The target is a protein from Maricaulis that contains a Rap1a immunity protein domain. Its site is a helical surface of mixed polar and nonpolar side chains, and the binder is a 117-residue nanobody.

Target sequence: MPAPALLASLLFVQPVTAGFSEDPAQASIWLQQACRIQQVGYSGGVPVDHTEFCTCFDRNLREASTDDVYRVFALGSQGAVREQGLIEDWESARDTAAAEAGAMAPEVQASFTTILQSSLMACMNFSFQGE

Starting nanobody: QVQLAESGGGLVQPGGSLRLSCSASGGTGSIISMGWYRQAPGKQRELVASIALVVGSITNYADSVKGRFTISRDNVEKRVYLEMNNLKPEDTAVYYCNALQLFRLYWGQGTQVTVSS

Here is the predicted structure of the unmutated complex.
């Protein structure tokens, strides 16, 4: 008789708080839109002015991240932009990102700062300044 | 915009100690981490230490400072400290406080640390 672990594996495939797409292409859409909104607040202009920077940032972030880390950044981005983002229930997106991040190994959580900082630094040449 | 106020640099003999302090104020959005970078003349800015403000207070250190430097955070305020012990001439640099948000990095003005006989 196979061990009960096989049945337990089937029962716990999905996270308890999962309610958002796990497709990285959707995560990319969320991240880039949130990035453009935030850059307008930082540097002025309109969202399209920030397309080059935010495309660069998203690419670097995706390349430096495992899928689950990238998802945390994408859902967290919707919490950062709140009502302006693509996810209407941004509070659930924020809370899901926090829960998924908190479940990761400490060394993975420690890598978030390095991943974000290096991804931002790599794209500084594409920054727009409106004022 | 986040504003960073840093202090605590100076001149010290080899083997001495210094404590750097940095506080963050203003701006919108959560600060994910704060930390310290340093830049010696002719070299690139490098990470010294960082501490997470949002998830578990997880710390990172450059290999060259492990066991000698300790980063910590205030429980009440967005403030971090870097305790620097057993300082060496190689630690001589401008030390910059840094704050990280999801889409932006902020830097302090820098404070000079000089380790010399």
């Amino acid at each position: 008789m196979p061990a009960p672990a096989l049945l337990a594996s089937l029962l716990f495939v999905q996270p308890v708080t999962a309610g958002f797409s796990e497709d990285p292409a959707q995560a990319s859409i969320w991240l880039q839109q949130a990035c453009r909104i935030q850059q307008v607040g930082y540097s002025g202009g309109v969202p399209v002015d920030h397309t080059e920077f935010c495309t660069c940032f998203d690419r670097n972030l995706r390349e430096a991240s495992t899928d689950d880390v990238y998802r945390v950044f994408a859902l967290g981005s919707q919490g950062a932009v709140r009502e302006q983002g693509l996810i209407e229930d941004w509070e659930s997106a924020r809370d899901t990102a926090a829960a998924e991040a908190g479940a990761m190994a400490p060394e993975v959580q420690a890598s978030f700062t390095t991943i974000l900082q290096s991804s931002l630094m790599a794209c500084m040449n594409f920054s727009f300044q409106g004022e | 915009q986040v504003q960073l106020a840093e202090s605590g640099g100076g001149l010290v003999q080899p083997g001495g100690s210094l404590r750097l302090s940095c506080s963050a104020s203003g701006g919108t959005g959560s600060i994910i981490s704060m930390g310290w970078y340093r830049q010696a003349p002719g070299k690139q800015r490098e990470l010294v230490a960082s501490i997470a403000l949002v998830v578990g207070s997880i710390t990172n250190y450059a290999d060259s400072v492990k066991g000698r430097f300790t980063i910590s955070r205030d429980n009440v305020e967005k403030r971090v400290y870097l305790e620097m012990n057993n300082l060496k001439p190689e630690d001589t640099a401008v030390y910059y406080c840094n704050a990280l948000q999801l889409f932006r990095l902020y830097w302090g003005q820098g404070t000079q640390v000089t380790v010399s006989s």

All structures and changes in binding here are computed, not measured. Numbering runs sequentially along each chain rather than by an antibody scheme, and mutations are always in the binder.

## Round 1

Q: Binder F103, in CDR3, nestles among target L31, A34, C35, Q38, F57 and S77, its backbone hydrogen-bonding to Q39. Is the F103N variant a stronger or weaker binder than the starting design?

A: Much weaker, by prediction, with no reliable binding pose. Small, polar asparagine probably cannot fill this largely nonpolar pocket.

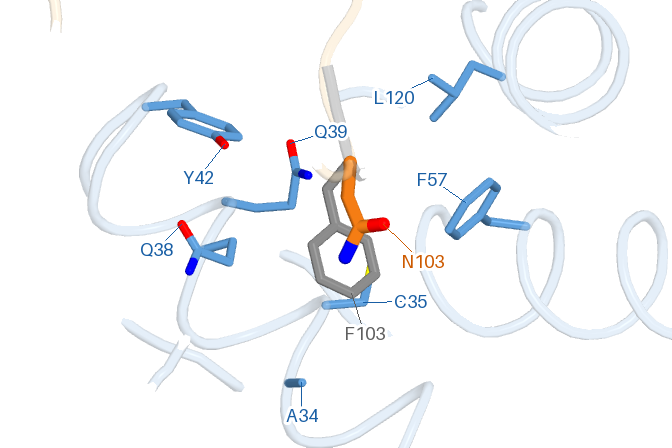
F103N near target A34, C35 and F57, with the old side chain gray, the new one orange and target residues blue. Here and below, any dashes link polar atoms that lie close in one sampled model; a bond that most other predictions lack is treated as absent in the text.

## Round 2

Q: In CDR3, L102 touches target S77 and L116, while L105 touches target Q117, L120 and M121. How would L102S+L105F change the interaction?

A: It is predicted to weaken greatly, and no convincing complex emerges. Serine may give up nonpolar packing, or phenylalanine may fit poorly.

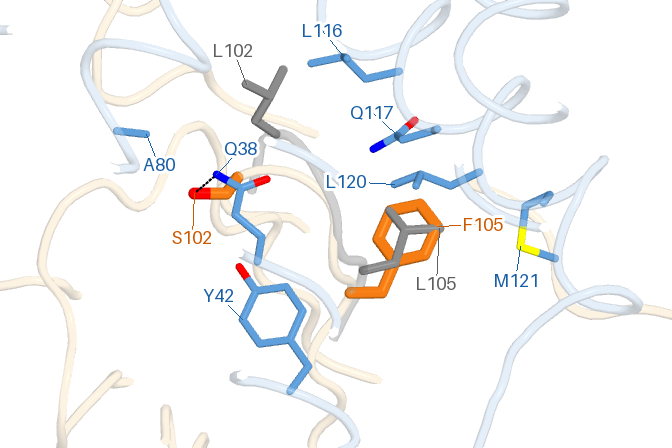
L102S+L105F beside target L116, L120 and M121.

## Round 3

Q: Binder F103 fills its pocket and L105 rests on the target's L120 helix. Would the F103L+L105A variant lose grip?

A: Yes, its predicted grip loosens sharply, leaving its placement uncertain. Both side chains stay nonpolar but shrink, suggesting that hydrophobicity alone is not enough.

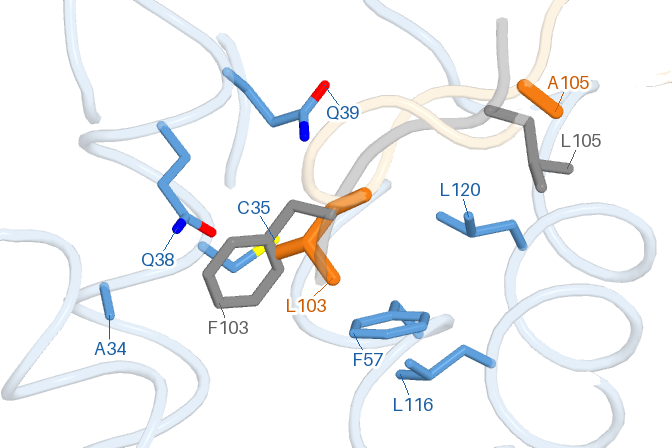
F103L+L105A near target C35, F57 and L120.

## Round 4

Q: Binder L102 meets target S77 and L116, and R104, also in CDR3, lies against target Y42. Judge L102I+R104K: does binding drop?

A: No, predicted binding climbs, and this becomes the running best. I102 touches target F73 and S77, while K104 keeps the Y42 contact. Isoleucine's earlier branching may suit this surface, though neither mutation is tested alone.

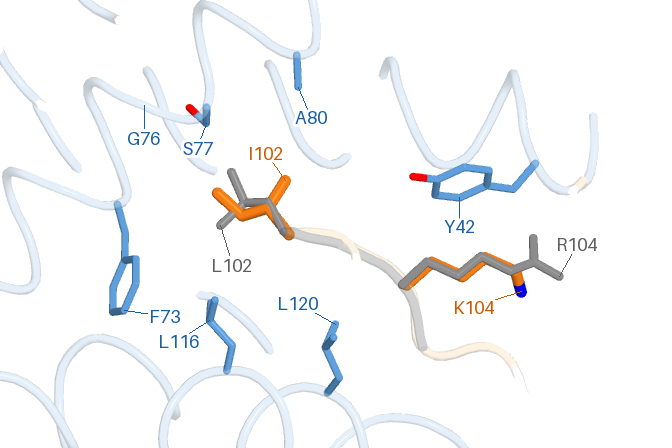
L102I+R104K with target Y42, F73 and S77.

## Round 5

Q: S50 in CDR2 grazes target T113, and N98 in CDR3 grazes target Q117. Suppose S50K+N98R is introduced: what happens to binding?

A: It is expected to weaken severely. No dependable pose results, perhaps because two long, positive side chains lack room against the helix.

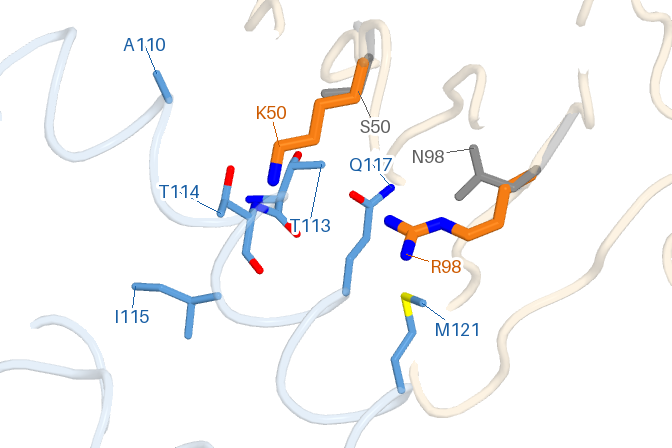
S50K+N98R, laid onto the earlier design's pose, near target T113 and Q117.

## Round 6

Q: A52 in CDR2 has no lasting target contact, and binder K104 touches target Y42. Does A52L+K104R strengthen, weaken or preserve binding?

A: It strengthens predicted binding and becomes the running best. L52 reaches target Q109 and F112, R104 stays on Y42, and binder V55 gains target A101. Leucine plausibly fills a gap, although the restored arginine may contribute.

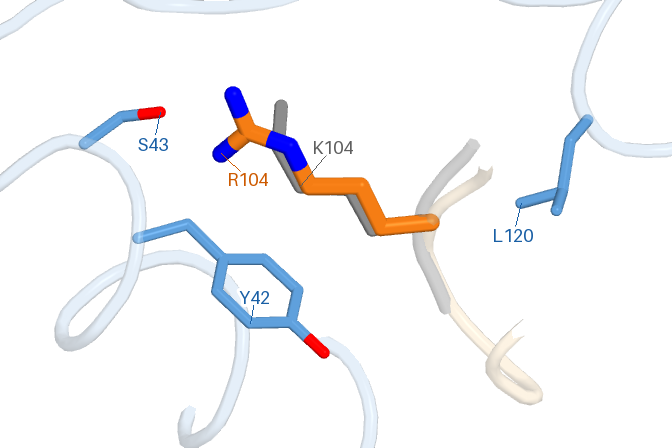
K104R beside target Y42, S43 and L120.

## Round 7

Q: V55 in CDR2 touches target A101, and binder I102 touches target F73 and S77. Is V55G+I102L stronger or weaker than the running best?

A: Weaker, as modelled. G55 makes no lasting contact, while L102 keeps both partners and adds target L116. Lost valine packing or a floppier CDR2 could be responsible, but so could leucine's shape.

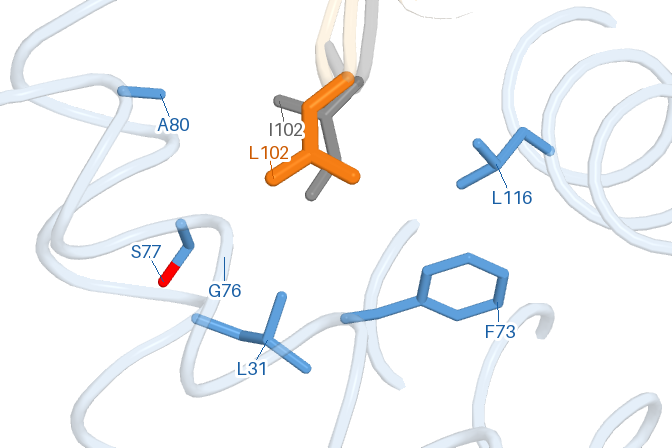
I102L among target F73, S77 and L116.

## Round 8

Q: In CDR2, L52 rests on target Q109 and F112, and I58 on target P106, Q109 and A110. How would L52E+I58N change the interaction?

A: It is predicted to weaken. E52 only skims target residues 109 to 113. N58 hydrogen-bonds to Q109 and keeps A110, and binder V55 gains Q109. The new bond apparently fails to repay the lost nonpolar packing.

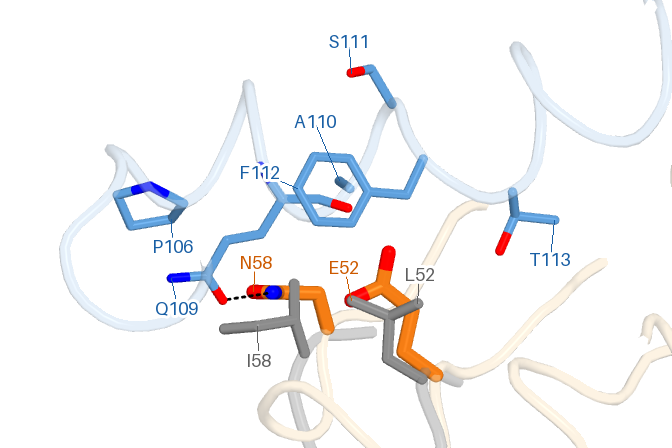
L52E+I58N near target P106, Q109 and F112.

## Round 9

Q: Binder L52 touches target Q109 and F112, and binder L105 touches target Q117, L120 and M121. Would L52V+L105F lose grip?

A: Yes, its modelled grip loosens. V52 merely brushes target Q109 and T113, while F105 trades target Q117 for M124. Valine may be too short, though the ring could also carry a cost.

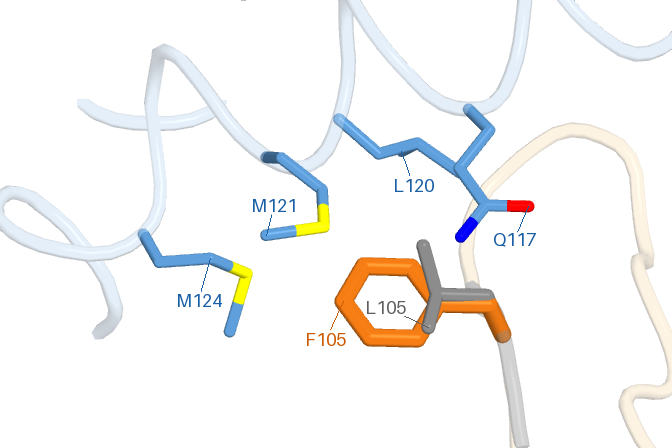
L105F with target Q117, L120, M121 and M124.

## Round 10

Q: In CDR3, L100 lies on target T113 and L116, and F103 occupies its pocket. Judge L100R+F103L: does binding drop?

A: Yes, computed binding drops steeply. The nanobody sits differently, with R100 grazing target T113 and Q117, and L103 grazing target M121. Adding a charge while removing the ring probably unseats the loop.

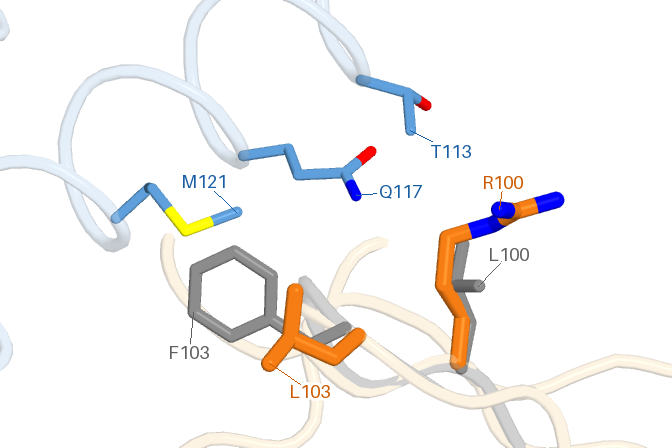
L100R+F103L near target T113, Q117 and M121, with the old binder laid onto the new pose.

## Round 11

Q: S33 in CDR1 touches and hydrogen-bonds to target T113, and binder L100 covers target T113 and L116. Suppose S33R+L100F is introduced: what happens?

A: Predicted binding weakens greatly, with no trustworthy pose. The serine hydroxyl is gone, and the larger side chains may crowd T113.

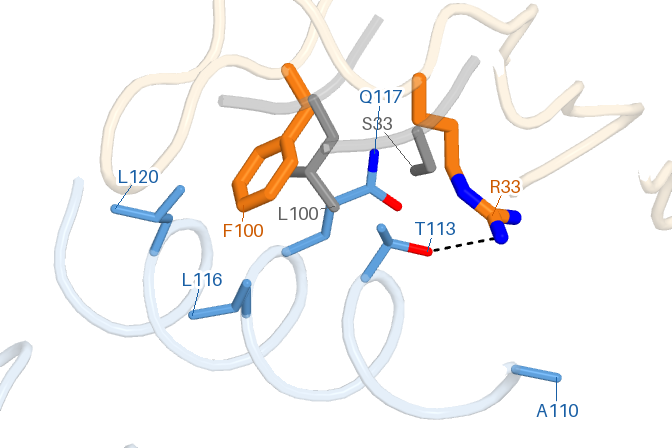
S33R+L100F around target T113, L116 and Q117.

## Round 12

Q: I32 in CDR1 touches target L116, and binder R104 touches target Y42. What is the best estimate of binding after I32Q+R104M?

A: It weakens greatly, by this estimate, and no clear pose emerges. Glutamine may suit the nonpolar L116 poorly, and methionine lacks the positive charge that can favor an aromatic ring.

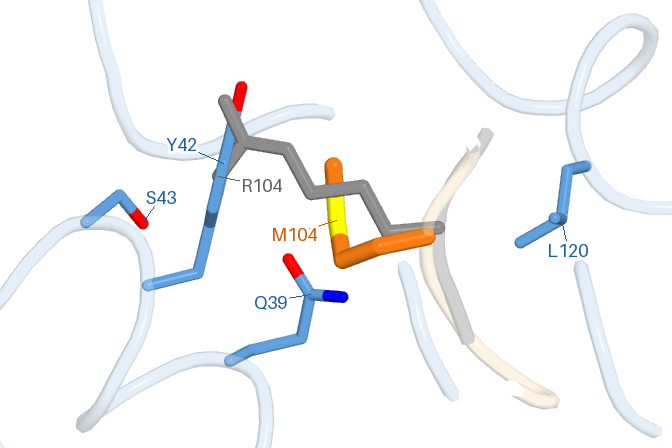
R104M beside target Q39, Y42 and S43.

## Round 13

Q: Binder F103 sits in the pocket lined by target L31, C35 and F57. Is F103Y stronger or weaker than the running best?

A: Far weaker, by prediction. Y103 keeps nearly every contact and hydrogen-bonds to the L31 backbone, so the contacts do not explain the loss. Burying a hydroxyl here may be costly.

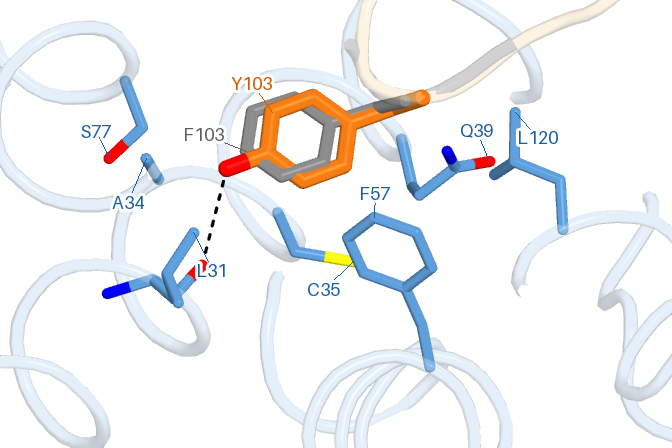
F103Y among target L31, C35 and F57.

## Round 14

Q: Binder I58 lies against target P106, Q109 and A110. How would I58V change the interaction?

A: It is predicted to strengthen, making this the running best. V58 keeps the same partners, so the contacts offer no explanation. The smaller side chain may simply settle more easily.

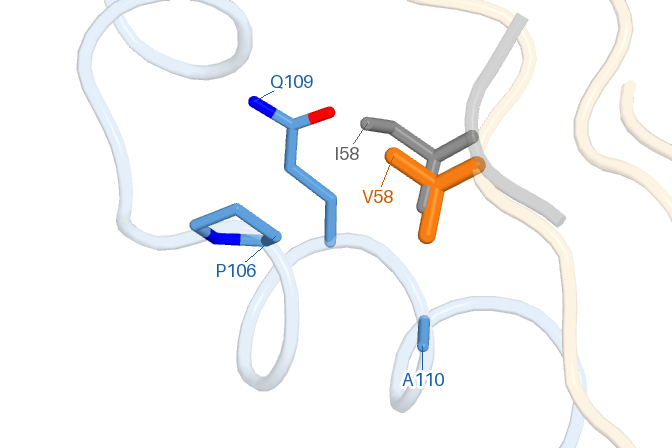
I58V against target P106, Q109 and A110.

## Round 15

Q: G29 in CDR1 has no persistent target contact, and Q101 in CDR3 hydrogen-bonds to target Y42. Would G29S+Q101G lose grip?

A: Yes, its predicted grip loosens. S29 remains unengaged, and G101 only brushes target L120. Binder Q1 loses its hydrogen bond to the Y42 backbone, and binder S33 its packing against target T113. Losing both bonds to Y42 is a plausible cause.

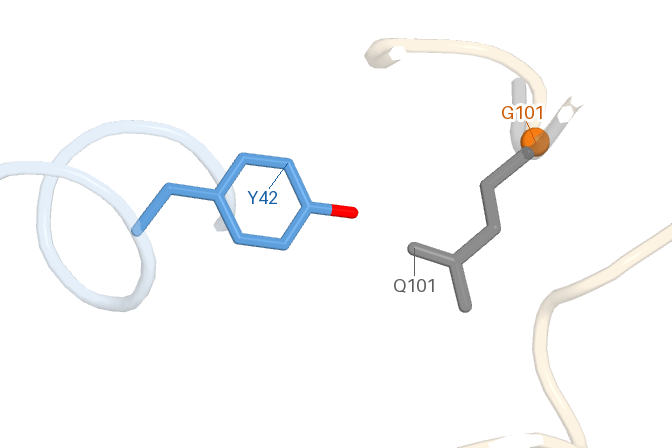
Q101G beside target Y42.

## Round 16

Q: Binder L52 meets target Q109 and F112, and binder V58 meets target P106, Q109 and A110. Judge L52S+V58I: does binding drop?

A: Yes, predicted binding drops sharply. S52 holds no stable contact and I58 lacks P106, although binder V55 gains Q109 and binder N60 hydrogen-bonds to the A110 backbone. Losing leucine's packing probably compounds the reversal of I58V.

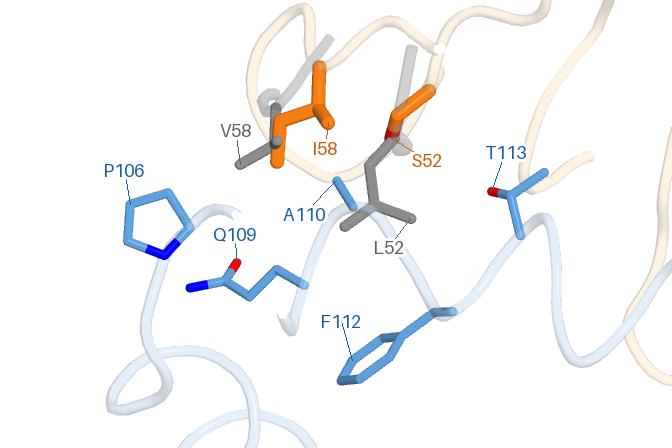
L52S+V58I near target P106, Q109, A110 and F112.

## What this target wants

The best design comes from round 14. It carries A52L+I58V+L102I and is predicted to bind far better than the start, with a confidently modelled interface.

Final sequence: QVQLAESGGGLVQPGGSLRLSCSASGGTGSIISMGWYRQAPGKQRELVASILLVVGSVTNYADSVKGRFTISRDNVEKRVYLEMNNLKPEDTAVYYCNALQIFRLYWGQGTQVTVSS

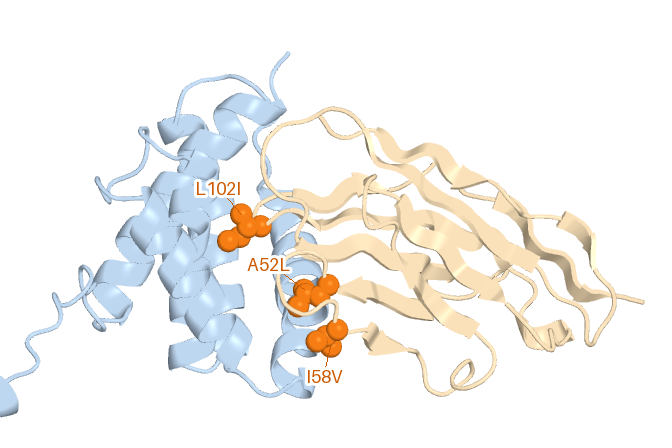
The final complex, with the target pale blue, the binder pale orange and the side chains of A52L+I58V+L102I as orange spheres.

The predictions most clearly favor phenylalanine at binder position 103, in the pocket around target L31, C35 and F57. Asparagine and even tyrosine each cost a great deal there. Evidence from paired mutations supports surrounding it with aliphatic side chains at binder I32, L100, I102 and L105.

In CDR2, the predictions favor nonpolar residues of suitable size: leucine at 52 to reach target F112, valine at 58 against target P106, and probably valine at 55. They also favor keeping binder S33 on target T113, and binder Q101 and a positive residue at 104 on target Y42.

They disfavor long, charged side chains at binder positions 33, 50, 98 and 100, and polar replacements at 32, 52 and 58, although all of these appear only in pairs. A new hydrogen bond is no guarantee of better predicted binding on this surface.